# Nanobody variants against a PilZ domain-containing protein

Target, a PilZ domain-containing protein from Exiguobacterium: MKIKRNESFRYQFDQPVSGEFYLVKEGRRTPVGSMKIHNLSPSGMAIATPLKLPIDRSMSIVVEFSLLPGLEPLKLNGRILHEKWLDDQRLYGILLETMKEEQQQIIDMIKQFVKTTS

Starting nanobody, numbered sequentially rather than by an antibody scheme: QGQLVESGGGLVQPGGSLRLSCADAGSTSSTNIMAWYRQAPGKERELVARISFVGLTKYADFVKGRFTISRDNAKSTLYLQMNSLKPEDTAMYYCARFDYSGAGTTEYWGQGTRVTVSA

Backbone model:
């Protein structure tokens, strides 16, 4: 059975949100790095970091973030798809490898963020 | 075309073991997650375990170290080693693959293999 789920929900932050990440390759992880989240959807995010991150088929990125104080952070696996240079920052497009439950958690967190900050 | 076929289910006594397999005659995408789900009669389908293309795993809390998910990307095969089985593990077990793109997710589901744990 095949099901296609098109993404219709992506949020751009006026003020980028802080988070953390690390990279994983061949079972080894890097030290934790800091990131700023510029946008977020159930299956993707754009992050800024001064670090140059590899775009490598054998590598994963693990991101950890919360959009509001008091919410339990989400810890998600992803893949770095591309890099672009914006305003003297490296901006990376991240494909989030999320299941249905994690996608709903992202949607709920964004909705709660919008309600709190609007 | 992405056809998922599960095998390895059956009847087993409590405390026993089973190894489930899932043959994936589909996509060679490297941006997929494979997973095992289960559904007991009258209950909603629930995640058991998942594994990324690069081998990162997550397990449902009820697994408690009893099950091990693995995949062989060269053979396009997903596995679930189930140990210390309990009657509450009785369910239909489904193999799934989630192919990710920038535009969304495509889900592929197998027909399931039945696991019965009965004294």
């Amino acid at each position: 059975m095949k099901i296609k789920r098109n993404e219709s929900f992506r949020y751009q932050f006026d003020q980028p949100v802080s988070g953390e990440f690390y990279l994983v390759k061949e079972g080894r992880r890097t030290p934790v790095g800091s990131m700023k989240i510029h946008n977020l959807s159930p299956s993707g995010m754009a992050i800024a970091t001064p670090l140059k991150l590899p775009i490598d088929r054998s590598m994963s990125i693990v991101v950890e973030f919360s959009l509001l104080p008091g919410l339990e952070p989400l810890k998600l696996n992803g893949r770095i798809l591309h890099e672009k240079w914006l305003d003297d920052q490296r901006l990376y497009g991240i494909l989030l490898e999320t299941m249905k439950e994690e996608q709903q958690q992202i949607i709920d967190m964004i909705k709660q963020f919008v309600k709190t900050t609007s | 075309q992405g056809q998922l076929v599960e095998s390895g289910g059956g009847l087993v006594q409590p405390g026993g073991s089973l190894r489930l397999s899932c043959a994936d005659a589909g996509s060679t995408s490297s941006t997929n997650i494979m997973a095992w789900y289960r559904q007991a009669p009258g209950k909603e389908r629930e995640l058991v375990a998942r594994i990324s293309f690069v081998g990162l795993t997550k397990y449902a809390d009820f697994v408690k170290g009893r099950f091990t998910i693995s995949r062989d990307n060269a053979k396009s095969t997903l596995y679930l080693q189930m140990n210390s089985l309990k009657p509450e593990d009785t369910a239909m077990y489904y193999c799934a693959r989630f192919d990710y793109s920038g535009a969304g997710t495509t889900e592929y589901w197998g027909q399931g293999t039945r696991v019965t744990v009965s004294a």

All structures and outcomes here are computational predictions, judged at the binding interface rather than measured.

## CDR3 and the target's N-terminal strand

Problem 1. Binder Y100 rests against target L95, E97 and T98 and hydrogen-bonds to the T98 backbone. Does Y100L do anything to predicted binding?

Solution. Not really, so the starting design remains the baseline. Leucine still meets L95 and E97 but loses T98, which suggests that the hydrogen bond contributes little.

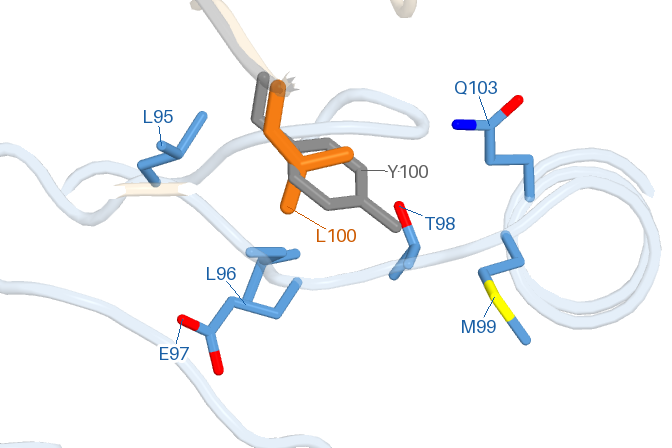
Y100L, with the old side chain gray, the new one orange, and target residues including L95, E97 and T98 blue. Only one of the repeated predictions is pictured each time, with dashes for its possible hydrogen bonds; the text counts only contacts that most of the models share.

Problem 2. Y100N puts a small polar amide in place of the same ring. How should it rank against the baseline?

Solution. About level in predicted binding, and Y100 stays. Asparagine cannot be placed reliably, so contacts do not explain the tolerance.

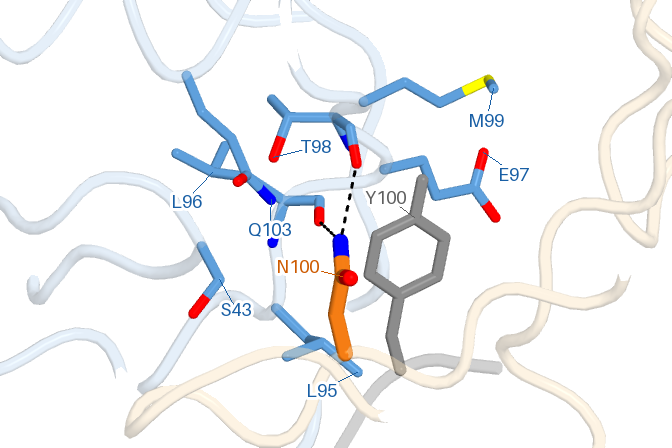
Y100N near target L95, E97 and T98.

Problem 3. Binder E107 pairs its backbone with target I3, lies against I3 and R5, and forms a salt bridge with R5. Say what E107M does to the interaction.

Solution. It is predicted to loosen it and is dropped. Methionine's position is uncertain, but a neutral side chain cannot keep the salt bridge, a likely cost.

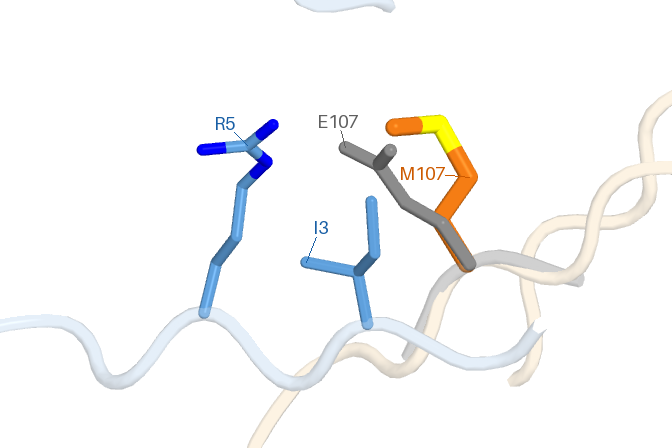
E107M laid onto the baseline's pose, beside target I3 and R5.

Problem 4. Binder Y108 leans on target K2. Is Y108F, which removes the hydroxyl, a favorable replacement?

Solution. It is computed to be neither favorable nor harmful, and Y108 stays. The new ring's contacts are uncertain, but the hydroxyl appears dispensable.

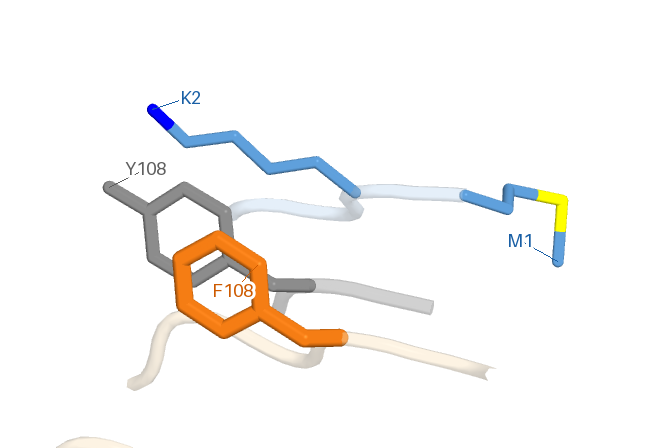
Y108F beside target M1 and K2.

Problem 5. Binder T105 pairs its backbone with target R5 and hydrogen-bonds to target Q103. Is T105I likely to make the binder stickier?

Solution. No, it is expected to be less sticky, so T105 stays. Isoleucine has no dependable modelled position, but it lacks the hydroxyl that probably secures Q103.

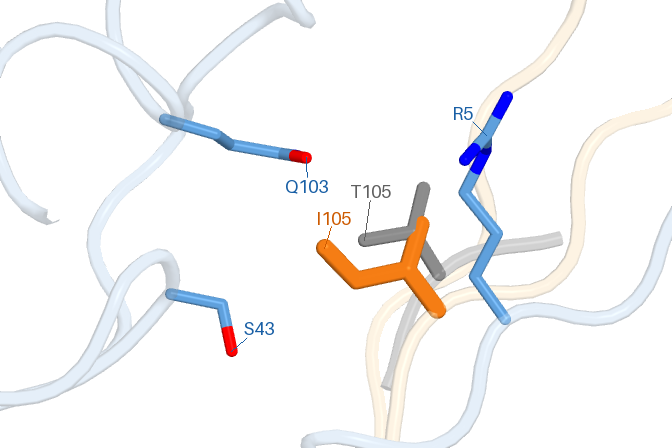
T105I among target R5, S43 and Q103.

Problem 6. E107W puts a bulky indole where the binder's glutamate meets target I3 and R5. Would it hurt the binder's grip?

Solution. Yes, predicted binding weakens, and the baseline stands. The geometry is unresolved, but extra hydrophobic surface apparently fails to make up for the lost charge.

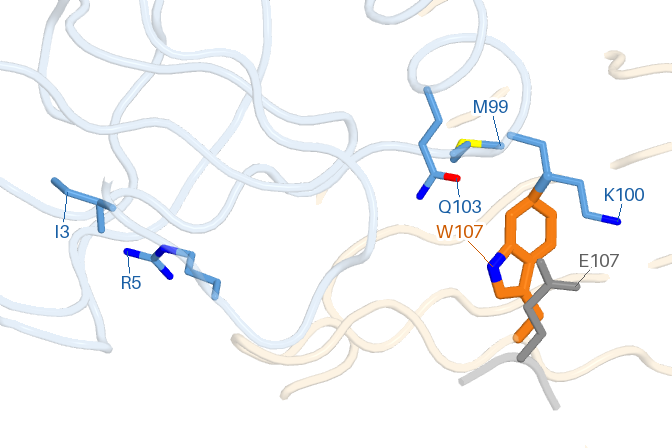
E107W near target I3, R5, M99 and Q103.

Problem 7. Binder T106 sits against target K2. Does T106V, which trades a hydroxyl for a methyl, affect binding at all?

Solution. Yes, it weakens predicted binding and is set aside. Valine's placement is unclear. The shapes are similar, so a polar group may be preferred beside the lysine, though the contacts do not establish this.

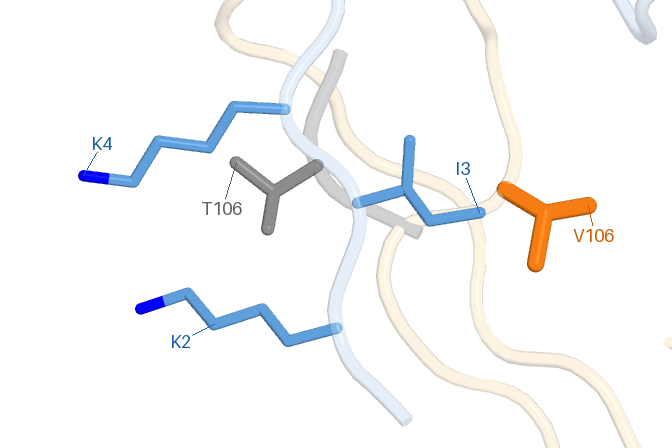
T106V laid onto the baseline's pose, beside target K2, I3 and K4.

## CDR1 beside target L95

Problem 8. Binder T31 touches target L95. Where should T31N rank relative to the baseline?

Solution. Roughly level in the predictions, so it is not adopted. Asparagine also touches L95 and adds nothing, suggesting that these small polar residues do the same job.

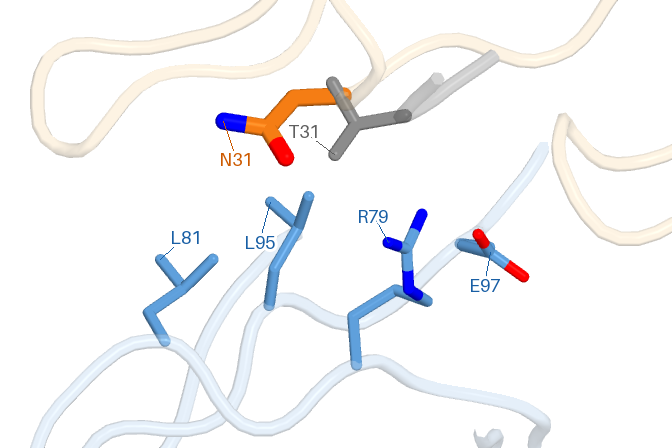
T31N near target R79, L81 and L95.

## The end of CDR3

Problem 9. Y108L replaces the binder's ring beside target K2 with a branched aliphatic chain. Say what this does to the interaction.

Solution. Nothing notable: the modelled interaction holds, and Y108 stays. Leucine's contacts are uncertain, but this result and Y108F suggest that neither hydroxyl nor ring is essential.

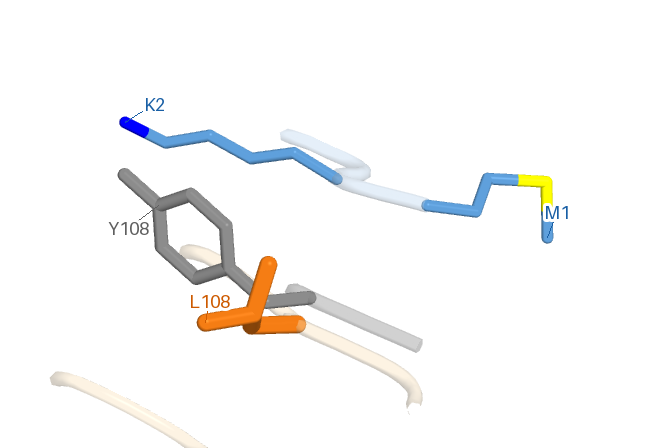
Y108L beside target M1 and K2.

Problem 10. Binder E107 still contacts target I3 and pairs with target R5. Is E107F favorable for binding?

Solution. No, it is predicted to be unfavorable, and E107 stays. Phenylalanine cannot be located with confidence. Methionine, tryptophan and phenylalanine differ in shape yet all rank lower, pointing to their shared loss of negative charge, though added bulk may also matter.

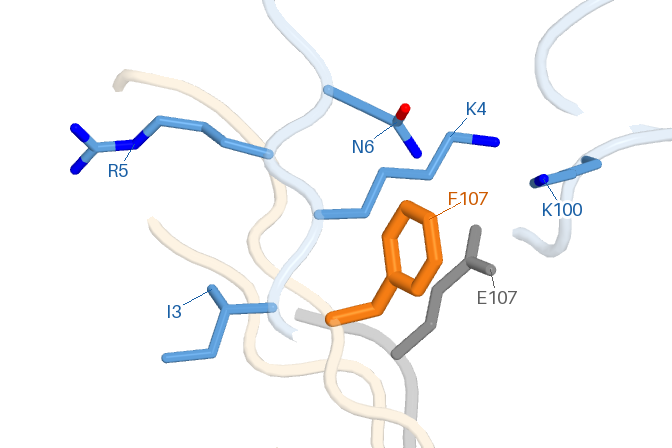
E107F near target I3, K4 and R5.

## CDR2 and CDR1 around target S60 and R79

Problem 11. Binder V54, in CDR2, rests on target S58. Is V54T likely to make the binder stickier?

Solution. Yes, it is predicted to be stickier and becomes the baseline. Threonine keeps S58, reaches target R79 and hydrogen-bonds to target S60, which binder L56 now touches too. The likely advantage is a hydroxyl that finds a polar partner with little change in size.

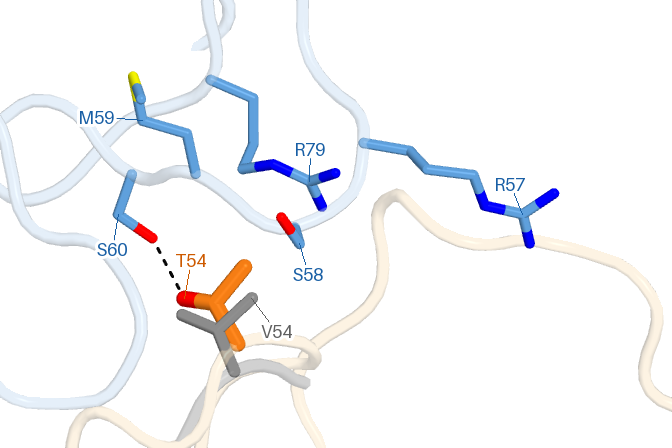
V54T among target S58, S60 and R79.

Problem 12. In this baseline, binder S30 in CDR1 makes a backbone hydrogen bond to target R79. Would S30D hurt the binder's grip?

Solution. No, the computed grip improves, and S30D joins V54T in the baseline. Aspartate retains the backbone bond and adds a salt bridge with target R57, the probable source of the gain.

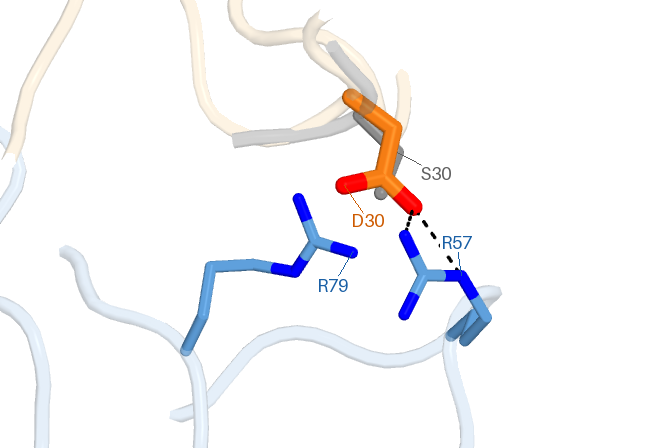
S30D beside target R57 and R79.

Problem 13. Binder K58, in CDR2, only grazes target E102 at this step. Does K58R make any difference to binding?

Solution. Not really: it is predicted to be neutral, and K58 stays. Arginine forms a salt bridge with E102 and a hydrogen bond to the backbone of target K75. The cost of ordering and desolvating a long charged side chain may offset these contacts.

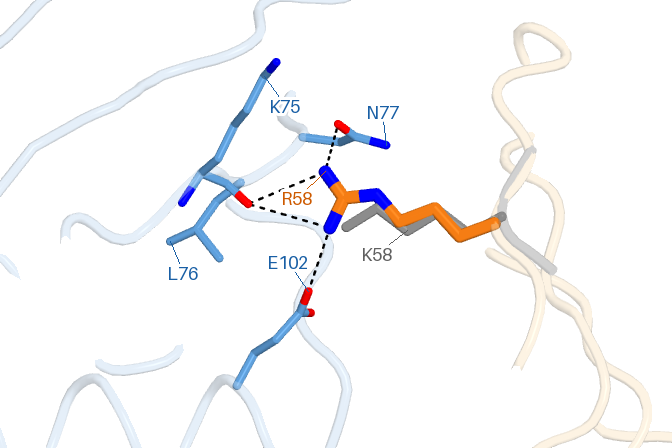
K58R near target K75, N77 and E102.

Problem 14. Binder T31 still lies against target L95. How should T31I rank against the baseline?

Solution. Above it in predicted binding, so the replacement is carried forward. Isoleucine contacts both L95 and target R79, and binder I33 regains a contact with target M99 seen in the starting design. A larger nonpolar side chain probably covers the leucine and the arginine's aliphatic stem better, something polar asparagine did not offer on the earlier baseline.

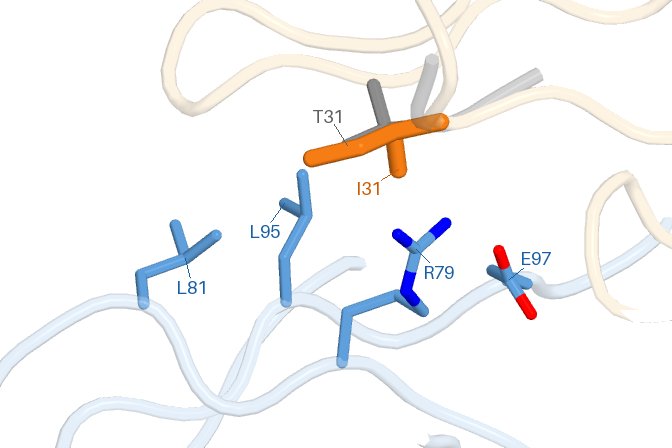
T31I near target R79, L81 and L95.

Problem 15. Binder L56, in CDR2, nestles against target V24 and N77. Say what L56D does to the interaction.

Solution. It greatly loosens the predicted interaction and is rejected. Aspartate touches and hydrogen-bonds to N77 but loses V24. Binder I33 also parts from target M99, and binder T54 from target R79. A charge in this partly nonpolar spot is probably costly and seems to disturb packing elsewhere.

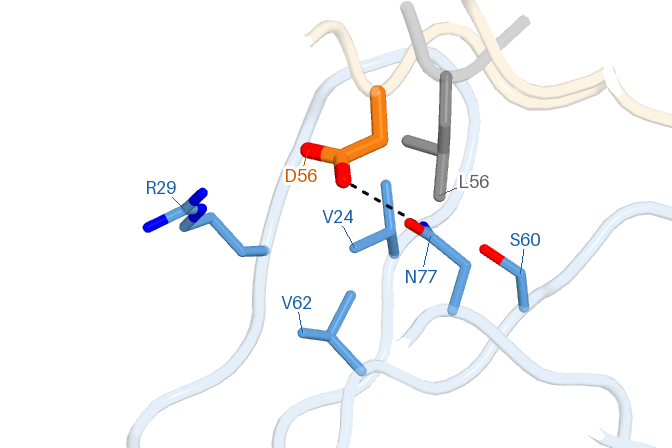
L56D among target V24, S60, V62 and N77.

Problem 16. Binder D30 has a salt bridge with target R57 and a backbone hydrogen bond to target R79. Is D30S a favorable replacement?

Solution. No, it is computed to be unfavorable, and D30 stays. Serine keeps only the backbone bond, supporting the inference from step 12 that the charge pair matters.

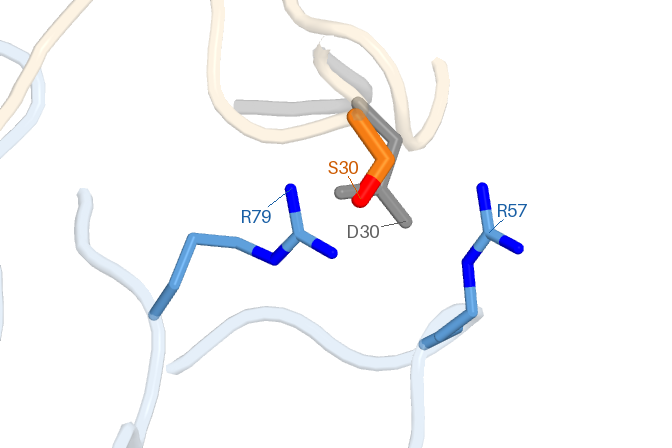
D30S beside target R57 and R79.

## The whole interface

The best design carries S30D, T31I and V54T. It ranks far above the start in predicted binding, and its interface is modelled with moderate confidence.

Final nanobody: QGQLVESGGGLVQPGGSLRLSCADAGSTSDINIMAWYRQAPGKERELVARISFTGLTKYADFVKGRFTISRDNAKSTLYLQMNSLKPEDTAMYYCARFDYSGAGTTEYWGQGTRVTVSA

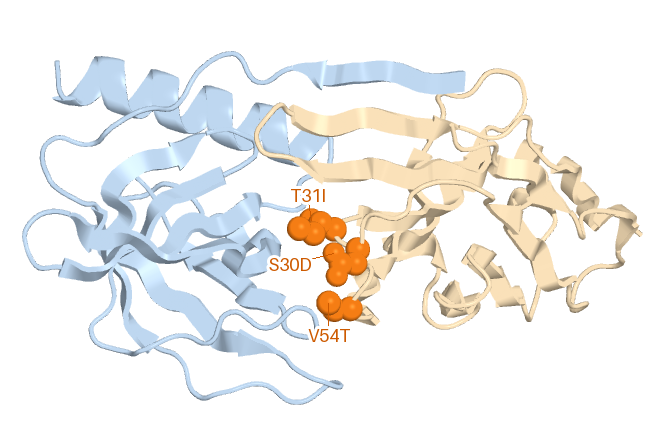
The final complex, with the target pale blue, the binder pale orange and the side chains that differ from the start as orange spheres.

The predictions favor a binder that pairs its backbone with the target's N-terminal stretch: binder A103, T105, E107 and W109 bond to target E7, R5, I3 and M1, respectively. Along this run they favor glutamate at 107, facing R5, and threonine at 105 and 106. Binder I33, Y37, R50 and F98 gather around target M99, with R50 also pairing with target E102, although no step tests these positions.

In CDR1 and CDR2, the predictions favor aspartate at 30 for target R57, nonpolar isoleucine at 31 for target R79 and L95, a small hydroxyl-bearing residue at 54 for target S60, and leucine at 56 against target V24. Binder positions 58, 100 and 108 accept the replacements tried without benefiting from them. The predictions disfavor hydrophobic replacements at binder positions 105 to 107, removal of the charge at 30 and, most strongly, aspartate at 56.